The target was a DUF2533 family protein from Paenibacillus thalictri.

Target sequence (residues cited without a prefix): MDVRQAITDHTKKMNQHLEQFVELDALREQAIEKAIASCKAGQPFTVDEINRYTQLINEHAKQGISPLRKFVSAQMVEEFASR

Starting antibody Fv (heavy chain H: and light chain L:, each numbered sequentially): VH: QVQLQESGPGLVKPSETLSLTCAVSGYSISSGKLLGWIRQPPGKGLEWIGSIYRSDYTFYNPSLKSRVTISVDTSKNQFSLKLSSVTAADTAVYYCAGTTYIDKKRGNWGQGTLVTVSS VL: QSVLTQPPSVSAAPGQKVTISCSGSSSIVGFHFISWYQQLPGTAPKKLIYDDTKPPSGIPDRFSGSKSGTSATLGITGLQTGDEADYYCGTFKVIGQPVFGGGTKLEIK

The predicted pose of the binder on its target:
């Protein structure tokens, strides 16, 4: 058996799943940072973008071994921003 | 019932390679749980070393990454740790453990094995 | 593992209650799920709480997890001498990468 080819097929599918999670999680983290920054500046902010990525992450987790993320409330952003 | 058991030398000389094996029973390593190595220096906290998913995808602690290799022997249902260029700072109890996100119930840990790095 | 901060120790009398805090920088504690582990002397850690608040099967109800903003808390009520242990919070920063707090020693006096 060509061990490299068999490993590549399994690894390719796993790598794609994990790369997609990493991308979604980075986008979620960027959205969190934006919301915190707006909150600290006394400007309006929303959690909608954060939670759009959270939902995509949690749907993605049904297809593999990637982690779940919790949904974020405006209160959570405000509490972190006031630290 | 899933059981994890560490084995390997309890004493390693400085600059040599620490090598441990975890035997897994009651569960196939290929079945989709994360398995890994965690260590604890005497009197200190827990430090994750690395994990493997199934038999082929590994994750390493960035602070140890240059010195660590985790591998799997699927025919023996075992996975192993190699940590190179050890010093006294690598003296610790080494645990193998299940660290899966999918199984949120009880994590499975081996009993741990002390590895001492000494001349 | 400076990412998660716990008090080094807490103490209480039998029958009392205690809380152990876990805090972190950036979005880790406030925006990720937190687990709690008990390590009795000379033993491997045991998971007490996952997903901030949920106990695995077999964990007594007197262990509880909660979260306020960016801080997670393990609560233990009805303290027993057998609860004397080290307690760790933990999370997954990225898949396959658990991060642990420094640990809290619970002393029962």
């Amino acid at each position: 058996m060509d061990v490299r080819q068999a490993i590549t097929d399994h690894t390719k599918k796993m790598n794609q799943h994990l790369e997609q999670f990493v991308e979604l999680d980075a986008l979620r983290e960027q959205a969190i940072e934006k919301a915190i920054a707006s909150c600290k500046a006394g400007q309006p902010f929303t959690v909608d973008e954060i939670n759009r990525y959270t939902q995509l992450i949690n749907e993605h987790a049904k297809q593999g071994i990637s982690p779940l993320r919790k949904f974020v409330s405006a209160q959570m952003v405000e509490e972190f921003a006031s630290r | 019932q899933v059981q994890l058991q560490e084995s390997g030398p309890g004493l390693v000389k400085p600059s040599e390679t620490l090598s441990l094996t975890c035997a897994v029973s009651g569960y196939s390593i290929s079945s989709g749980k994360l398995l890994g190595w965690i260590r604890q220096p005497p009197g200190k906290g827990l430090e994750w070393i690395g994990s493997i998913y199934r038999s082929d995808y590994t994750f390493y602690n960035p602070s140890l990454k240059s010195r660590v290799t985790i591998s799997v022997d699927t025919s023996k249902n075992q996975f192993s740790l190699k940590l190179s260029s050890v010093t006294a700072a690598d003296t610790a109890v080494y645990y193998c453990a299940g660290t899966t996100y999918i199984d949120k119930k009880r994590g499975n840990w081996g009993q741990g094995t002390l590895v001492t790095v000494s001349s | 593992q400076s990412v998660l901060t716990q008090p080094p120790s807490v103490s209480a009398a039998p029958g009392q209650k205690v809380t152990i805090s876990c805090s972190g920088s950036s979005s880790i504690v406030g925006f990720h799920f937190i687990s709690w582990y008990q390590q009795l002397p000379g033993t491997a850690p045991k998971k007490l709480i996952y997903d901030d608040t949920k106990p695995p099967s077999g964990i007594p109800d007197r262990f509880s997890g909660s979260k306020s903003g960016t801080s997670a808390t393990l609560g233990i009520t009805g303290l027993q001498t057998g609860d004397e242990a080290d307690y760790y919070c933990g999370t997954f920063k990225v898949i396959g990468q658990p991060v642990f707090g420094g640990g809290t020693k619970l002393e029962i006096k």

No experimental affinities support what follows; the structures and binding outcomes alike were computed predictions.

The first mutant combined H:Tyr101Asn and H:Ile102Thr in CDR-H3, where the tyrosine had rested against Pro67 and the isoleucine against Ile65. It came out ahead in the prediction and became the reference. H:Asn101 kept the Pro67 contact, H:Thr102 only brushed Leu68, and L:Thr70 lost a hydrogen bond to Arg83. These contacts did not explain the gain.

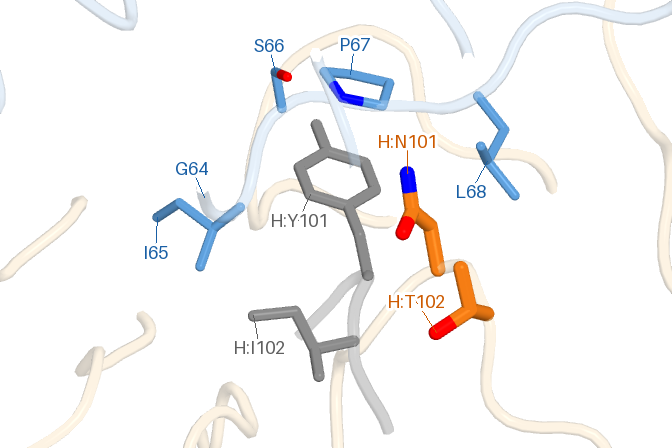
H:Tyr101Asn and H:Ile102Thr beside target residues Gly64 to Leu68, with old side chains in gray, new ones in orange and the target in blue. These views use one predicted model apiece and draw its polar contacts as dashes; the description keeps to bonds found in a majority of the models.

H:Tyr57Met was paired with L:His32Trp. The tyrosine had lain against His10, Thr11 and Met14, hydrogen-bonding to the backbone of the first two, while the histidine had touched Arg69 and bonded through its backbone to Lys70. Predicted affinity fell sharply, and the complex could not be modelled reliably. The bulky tryptophan may have crowded the Arg69 loop, although the methionine could also have contributed.

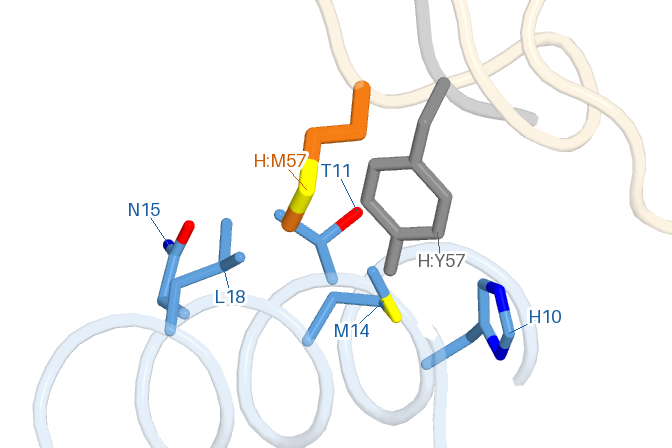
H:Tyr57Met with target residues His10, Thr11, Met14, Asn15 and Leu18.

H:Asp56Val and L:Ile95Ser replaced an aspartate hydrogen-bonded to His10 and a CDR-L3 isoleucine nestled against Leu18, Ile65, Ser66 and Pro67. The mutant was predicted to bind worse. Both new residues only grazed those partners, though L:Thr70 gained contact with Arg83. Valine cannot make the side-chain hydrogen bond and serine covers little hydrophobic surface, so either loss might have been responsible.

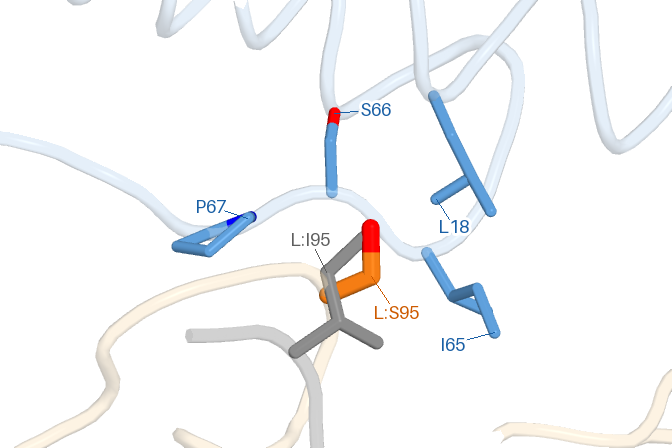
L:Ile95Ser with target residues Leu18, Ile65, Ser66 and Pro67.

Another mutant carried H:Leu34Tyr, H:Asn101Asp and L:Phe31Tyr. The leucine had skimmed Ile65 and the asparagine had met Pro67. The phenylalanine, in CDR-L1, had sat among Ile32, Ile36, Val72, Met76 and Phe80, with its backbone bonded to Arg28. This combination came out far behind in the prediction and gave no dependable pose. Burying a hydroxyl in so nonpolar a pocket was a plausible cause, but the heavy-chain substitutions could not be excluded.

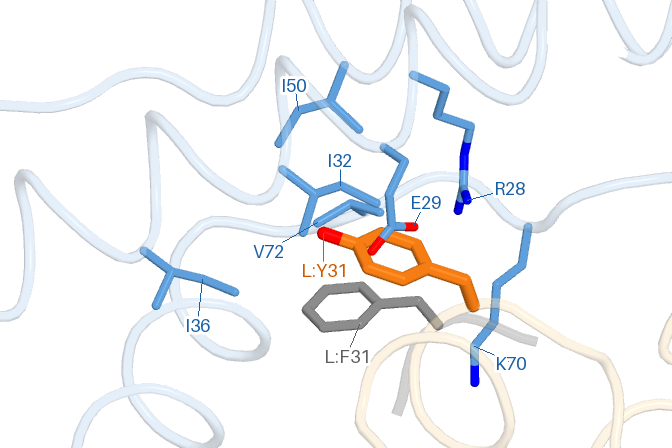
L:Phe31Tyr, laid onto the reference pose, with target residues Arg28, Glu29, Ile32, Ile36, Ile50, Lys70 and Val72.

H:Tyr53His and L:Asp52Tyr altered a CDR-H2 tyrosine lying against Met14 and Ile65 and a CDR-L2 aspartate salt-bridged to Lys70. Together they were predicted to diminish binding greatly, and the binder's placement became uncertain. Histidine offers less nonpolar surface and tyrosine has no charge to pair with lysine, so both sites may have suffered.

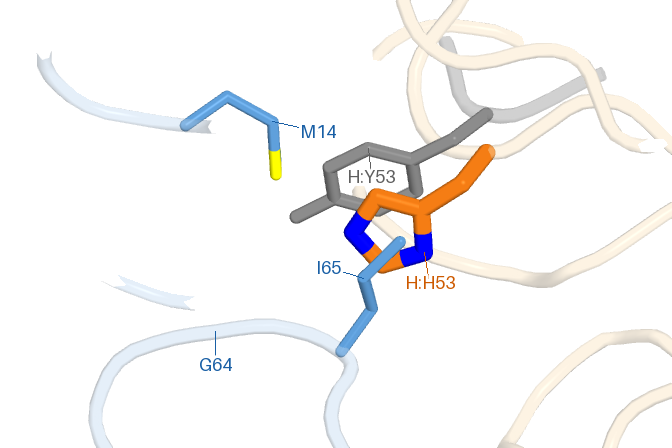
H:Tyr53His, laid onto the reference pose, with target residues Met14, Gly64 and Ile65.

H:Thr102Ala, at a residue in marginal contact with Leu68, was tested with L:Phe31Pro, at the ring seated between Ile32, Phe80 and their neighbours. Predicted affinity dropped steeply, with no trustworthy structure to inspect. Proline was the likelier cause, since it would leave much of the pocket empty and constrain a backbone that had bonded to Arg28.

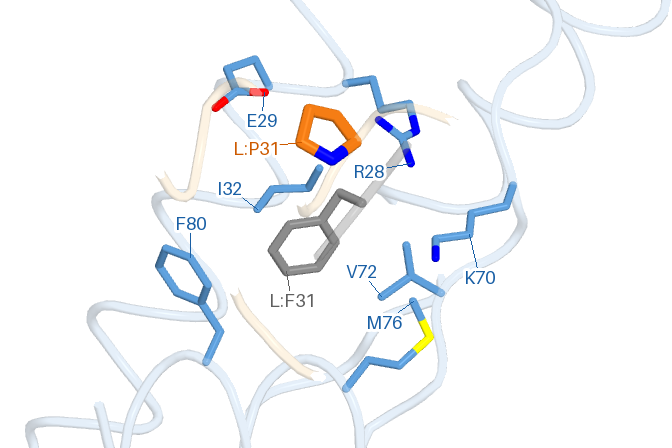
L:Phe31Pro, laid onto the reference pose, with target residues Arg28, Glu29, Ile32, Lys70, Val72, Met76 and Phe80.

H:Tyr53Arg and L:Gly30Glu changed the tyrosine against Met14 and Ile65 and a glycine just within reach of Lys70 and Met76. The mutant was predicted to bind much worse, and its pose was unresolved. Each substitution brought a charge near hydrophobic target residues, which may have been costly, and losing glycine could also have strained CDR-L1.

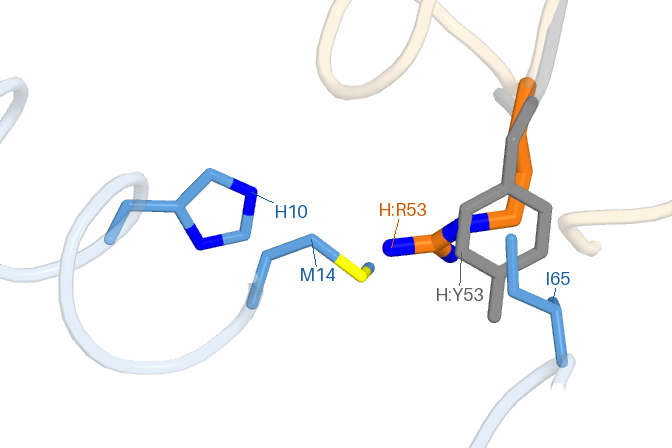
H:Tyr53Arg, laid onto the reference pose, with target residues His10, Met14 and Ile65.

H:Lys33Ser, H:Asp56Glu and H:Tyr57Ser were introduced together. The lysine had made no consistent contact, the aspartate had bonded to His10, and the tyrosine had engaged His10, Thr11 and Met14. Predicted affinity rose, and this mutant became the reference. The new residues made only light contacts: H:Ser33 with Ile65, and H:Glu56 and H:Ser57 around Lys13 to Asn15. However, H:Tyr53 now reached Leu18 and hydrogen-bonded to the Ile65 backbone, while H:Asn101 gained contact with Ile65. Removing bulk may have let the heavy chain settle differently, though no single substitution could be credited.

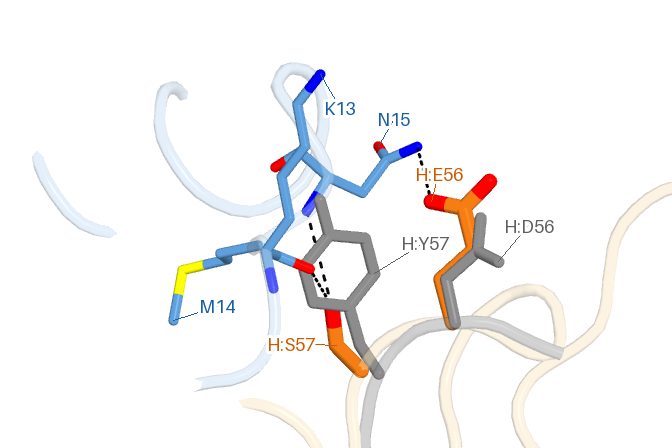
H:Tyr57Ser and H:Asp56Glu with target residues Lys13, Met14 and Asn15, the previous binder laid onto the new pose.

H:Gly32Asp and L:His32Leu replaced a CDR-H1 glycine at the edge of Ile65 and the histidine that met Arg69 and Lys70. The pair was predicted to boost binding and was carried forward as the reference. H:Asp32 fitted against Gly64 and Ile65 and hydrogen-bonded to the Ile65 backbone, while L:Leu32 retained contact with Arg69 without the Lys70 bond. H:Tyr53 lost its packing against Ile65, and H:Lys104 its bonds to the Ala61 and Gly64 backbone. The aspartate's hold on the loop may have outweighed these losses, or leucine may have suited the aliphatic stem of Arg69.

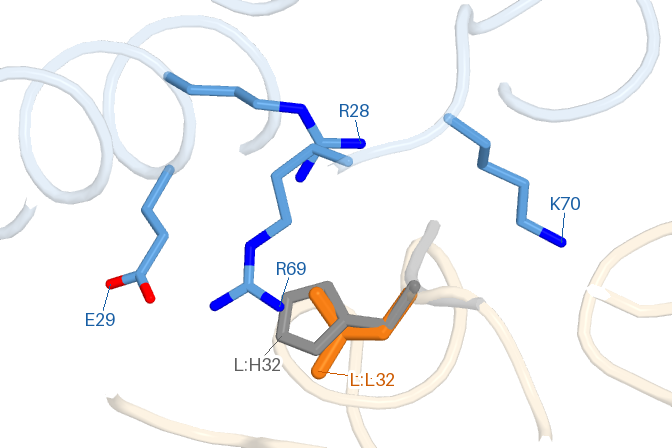
L:His32Leu with target residues Arg28, Glu29, Arg69 and Lys70.

H:Leu35Trp and H:Lys105Leu affected positions with no persistent target contact. The mutant came out behind in the prediction. Neither new residue reached the target, and H:Tyr53 regained contact with Ile65, so the interface offered no explanation. A disturbance within the antibody was possible.

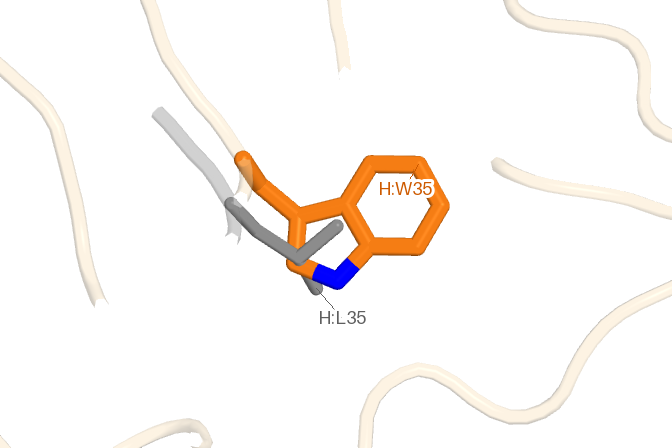
H:Leu35Trp, with no target residue near enough to be drawn.

H:Lys104Asn, L:Phe33Trp and L:Lys93Ser were then combined. H:Lys104 had brushed Ala61, Gly64 and Ile65, the phenylalanine had covered Leu68, Arg69 and Lys70, and the L:Lys93 backbone had bonded to Arg69. Predicted affinity fell. The light-chain replacements preserved their contacts, but H:Asn104 left the target, and H:Asn101 lost Ile65 as H:Tyr53 regained it. A looser CDR-H3 or an oversized tryptophan might have accounted for the decline.

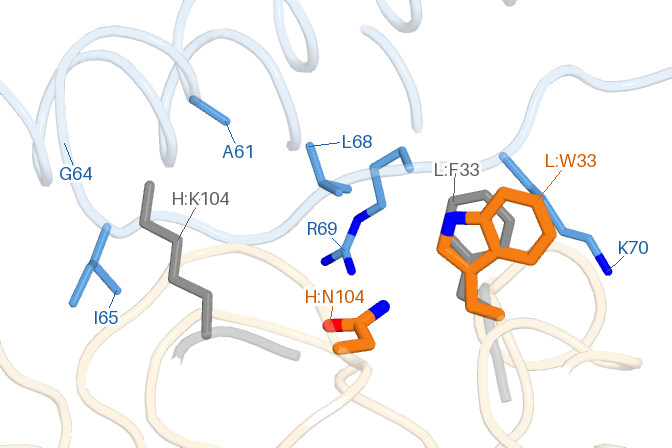
L:Phe33Trp and H:Lys104Asn with target residues Ala61, Gly64, Ile65, Leu68, Arg69 and Lys70.

L:Ile28Arg, L:Phe92Ile and L:Gly96Leu changed an isoleucine against Glu29, a phenylalanine whose backbone bonded to Arg69, and a glycine with no stable contact. Predicted binding was essentially unchanged, and the reference stood. L:Arg28 formed a salt bridge with Glu29, and L:Ile92 kept the backbone bond while touching Pro67. L:Leu96 reached Leu18 and Pro67, but L:Ile95 lost Leu18, Phe21 and Ser66, suggesting that these neighbours competed for one surface.

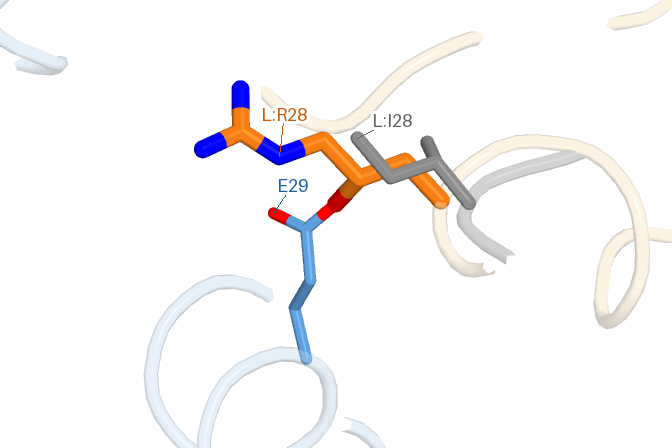
L:Ile28Arg with target residue Glu29.

L:Ile28Arg and L:Phe92Ile, at the Glu29 and Arg69 contacts, were also combined with L:Phe33Tyr, at the ring spanning Leu68 to Lys70. This mutant came out level in the prediction. The tyrosine kept the same partners and L:Ile92 again added Pro67. L:Arg28 paired with Glu29 and touched Glu33 and Phe80, while L:Gly24 lost its backbone bond to Arg83. Gains and losses may have balanced.

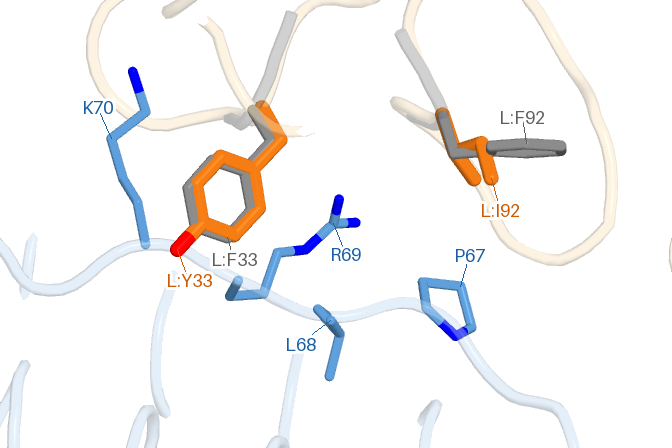
L:Phe33Tyr and L:Phe92Ile with target residues Pro67, Leu68, Arg69 and Lys70.

L:Ile28Arg and L:Phe92Ile were tried as a pair, again replacing the residues that met Glu29 and Arg69. Predicted affinity held steady. The arginine now bridged to both Glu29 and Glu33, and the isoleucine touched Pro67 with its backbone bond intact. Surface salt bridges often barely repay the cost of displacing water, which may explain the lack of benefit.

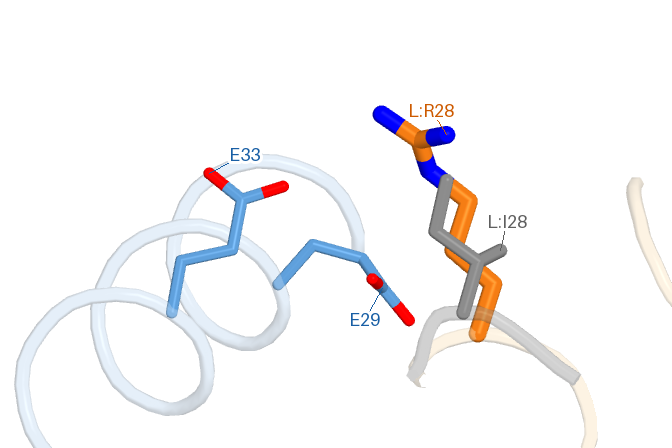
L:Ile28Arg with target residues Glu29 and Glu33.

L:Phe33Tyr, at the contact with Leu68 to Lys70, was paired with L:Gln97Ser, at a residue without a steady partner. The mutant was predicted to bind about as well as the reference. The tyrosine reproduced the phenylalanine's contacts and the serine stayed clear of the target, so this site apparently had room for a hydroxyl.

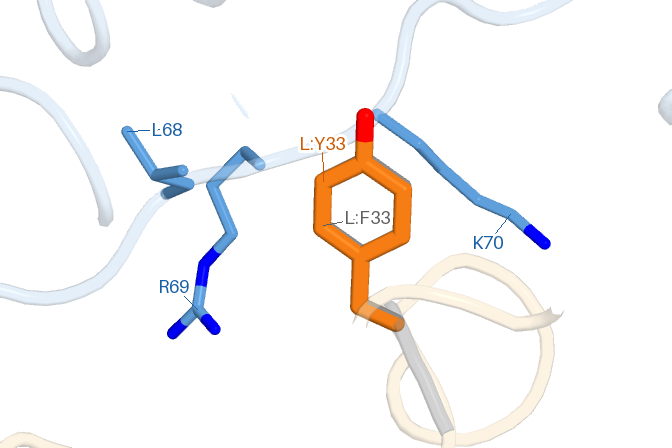
L:Phe33Tyr with target residues Leu68, Arg69 and Lys70.

H:Tyr53Met, L:Asp52Gln and L:Ile95Met were made together. The tyrosine had touched Leu18 and bonded to the Ile65 backbone, the aspartate had paired with Lys70, and the isoleucine had lain against Leu18, Phe21, Ser66 and Pro67. Predicted affinity fell heavily. H:Met53 touched Leu18 and Ile65 without the hydrogen bond, and H:Asp32 lost its own bond to Ile65. L:Gln52 only grazed Lys70, although the L:Gly69 backbone gained a bond to it, and L:Met95 shifted to Leu18 and Val22. All three substitutions probably loosened the grip on the target's loop.

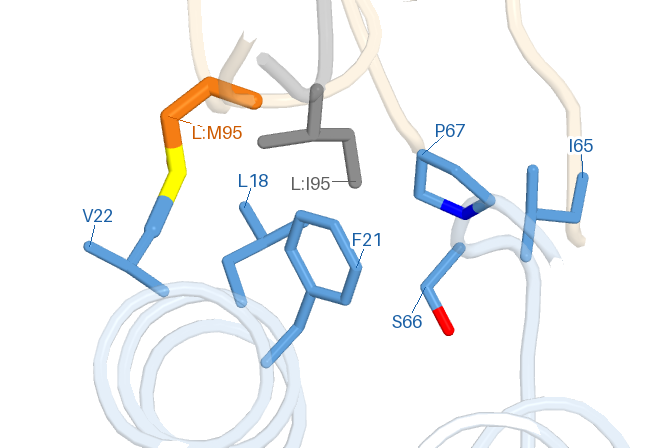
L:Ile95Met with target residues Leu18, Phe21, Val22, Ile65, Ser66 and Pro67.

H:Lys104Arg and L:Gly96Leu replaced the lysine skimming Ala61, Gly64 and Ile65 and the glycine that lacked a partner. They left predicted binding about where it was. H:Arg104 bonded to the Ala61 backbone and leaned on Ile65, and L:Leu96 met Leu18 and Pro67. Meanwhile L:Ile95 lost Leu18 and Phe21, and L:Lys93 its bond to Arg69, so the new contacts seemed merely to replace old ones.

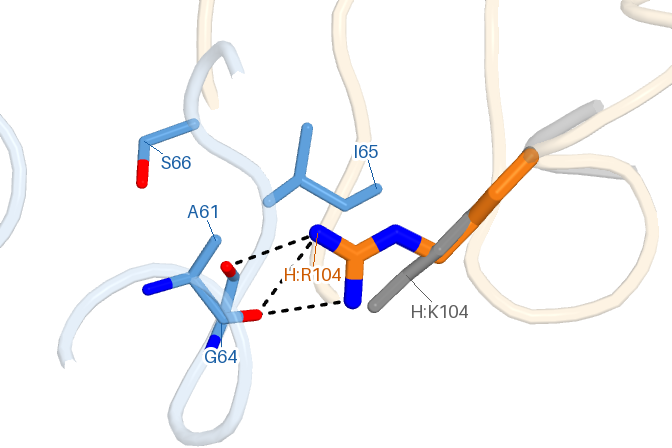
H:Lys104Arg with target residues Ala61, Gly64, Ile65 and Ser66.

H:Ser33Asn, H:Glu56Leu and L:Ile28Val altered residues that had lightly touched Ile65, lightly touched Asn15 and rested on Glu29, respectively. The combination was predicted to diminish binding. H:Asn33 remained marginal, H:Leu56 met Met14, H:Arg54 gained a bond to the Met14 backbone, and L:Val28 largely withdrew from Glu29. That withdrawal may have mattered, as may the loss of the acid at H:56, where valine had also appeared in a mutant with lower predicted affinity.

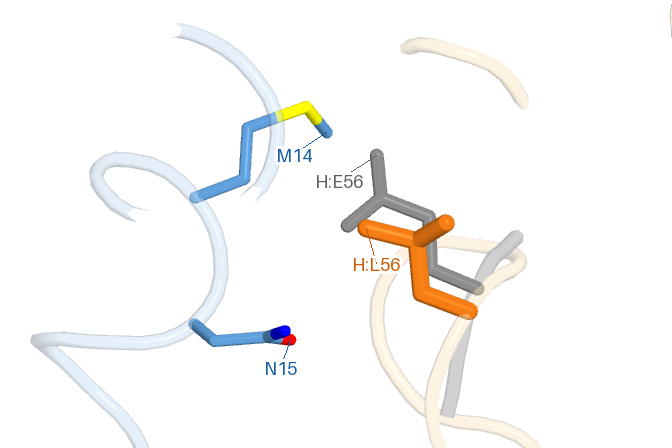
H:Glu56Leu with target residues Met14 and Asn15.

The best design overall therefore carried H:Gly32Asp, H:Lys33Ser, H:Asp56Glu, H:Tyr57Ser, H:Tyr101Asn, H:Ile102Thr and L:His32Leu. It was predicted to bind far better than the starting Fv, and its interface was modelled with confidence.

Final sequence: VH: QVQLQESGPGLVKPSETLSLTCAVSGYSISSDSLLGWIRQPPGKGLEWIGSIYRSESTFYNPSLKSRVTISVDTSKNQFSLKLSSVTAADTAVYYCAGTTNTDKKRGNWGQGTLVTVSS VL: QSVLTQPPSVSAAPGQKVTISCSGSSSIVGFLFISWYQQLPGTAPKKLIYDDTKPPSGIPDRFSGSKSGTSATLGITGLQTGDEADYYCGTFKVIGQPVFGGGTKLEIK

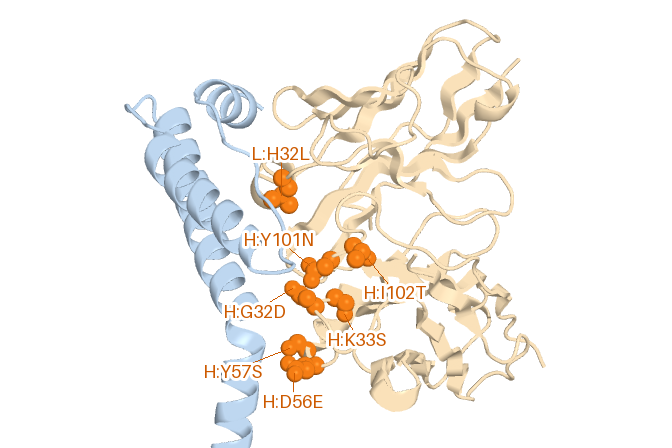
The final complex, with the target in pale blue, the binder in pale orange and the side chains that differ from the start as orange spheres.

Because substitutions were always made in groups, preferences at single positions remained inferences. The predictions favoured a binder that filled two hydrophobic sites and held the target's Gly64 to Lys70 loop. Phenylalanine at L:31 suited the pocket of Ile32, Ile36, Val72, Met76, Val77 and Phe80, and isoleucine at L:95 suited the patch of Leu18, Phe21 and Pro67, with H:Phe59 also covering Leu18. Along the loop, they favoured hydrogen bonds from H:Asp32 and H:Tyr53 to the Ile65 backbone, an acid at L:52 facing Lys70, phenylalanine or tyrosine at L:33, and leucine at L:32. L:92 and L:93 bonded to Arg69 through their backbones and kept those bonds with other side chains. Elsewhere, serines at H:33 and H:57, an acid at H:56 and modest polar residues at H:101 and H:102 accompanied the predicted gains.

The predictions argued against replacing L:Phe31, L:Ile95, H:Tyr53 or L:Asp52, against tryptophan at L:32, L:33 or H:35, and against hydrophobic residues at H:56. Extra salt bridges to Glu29 and Glu33, or further bulk beside L:Ile95, brought no predicted advantage.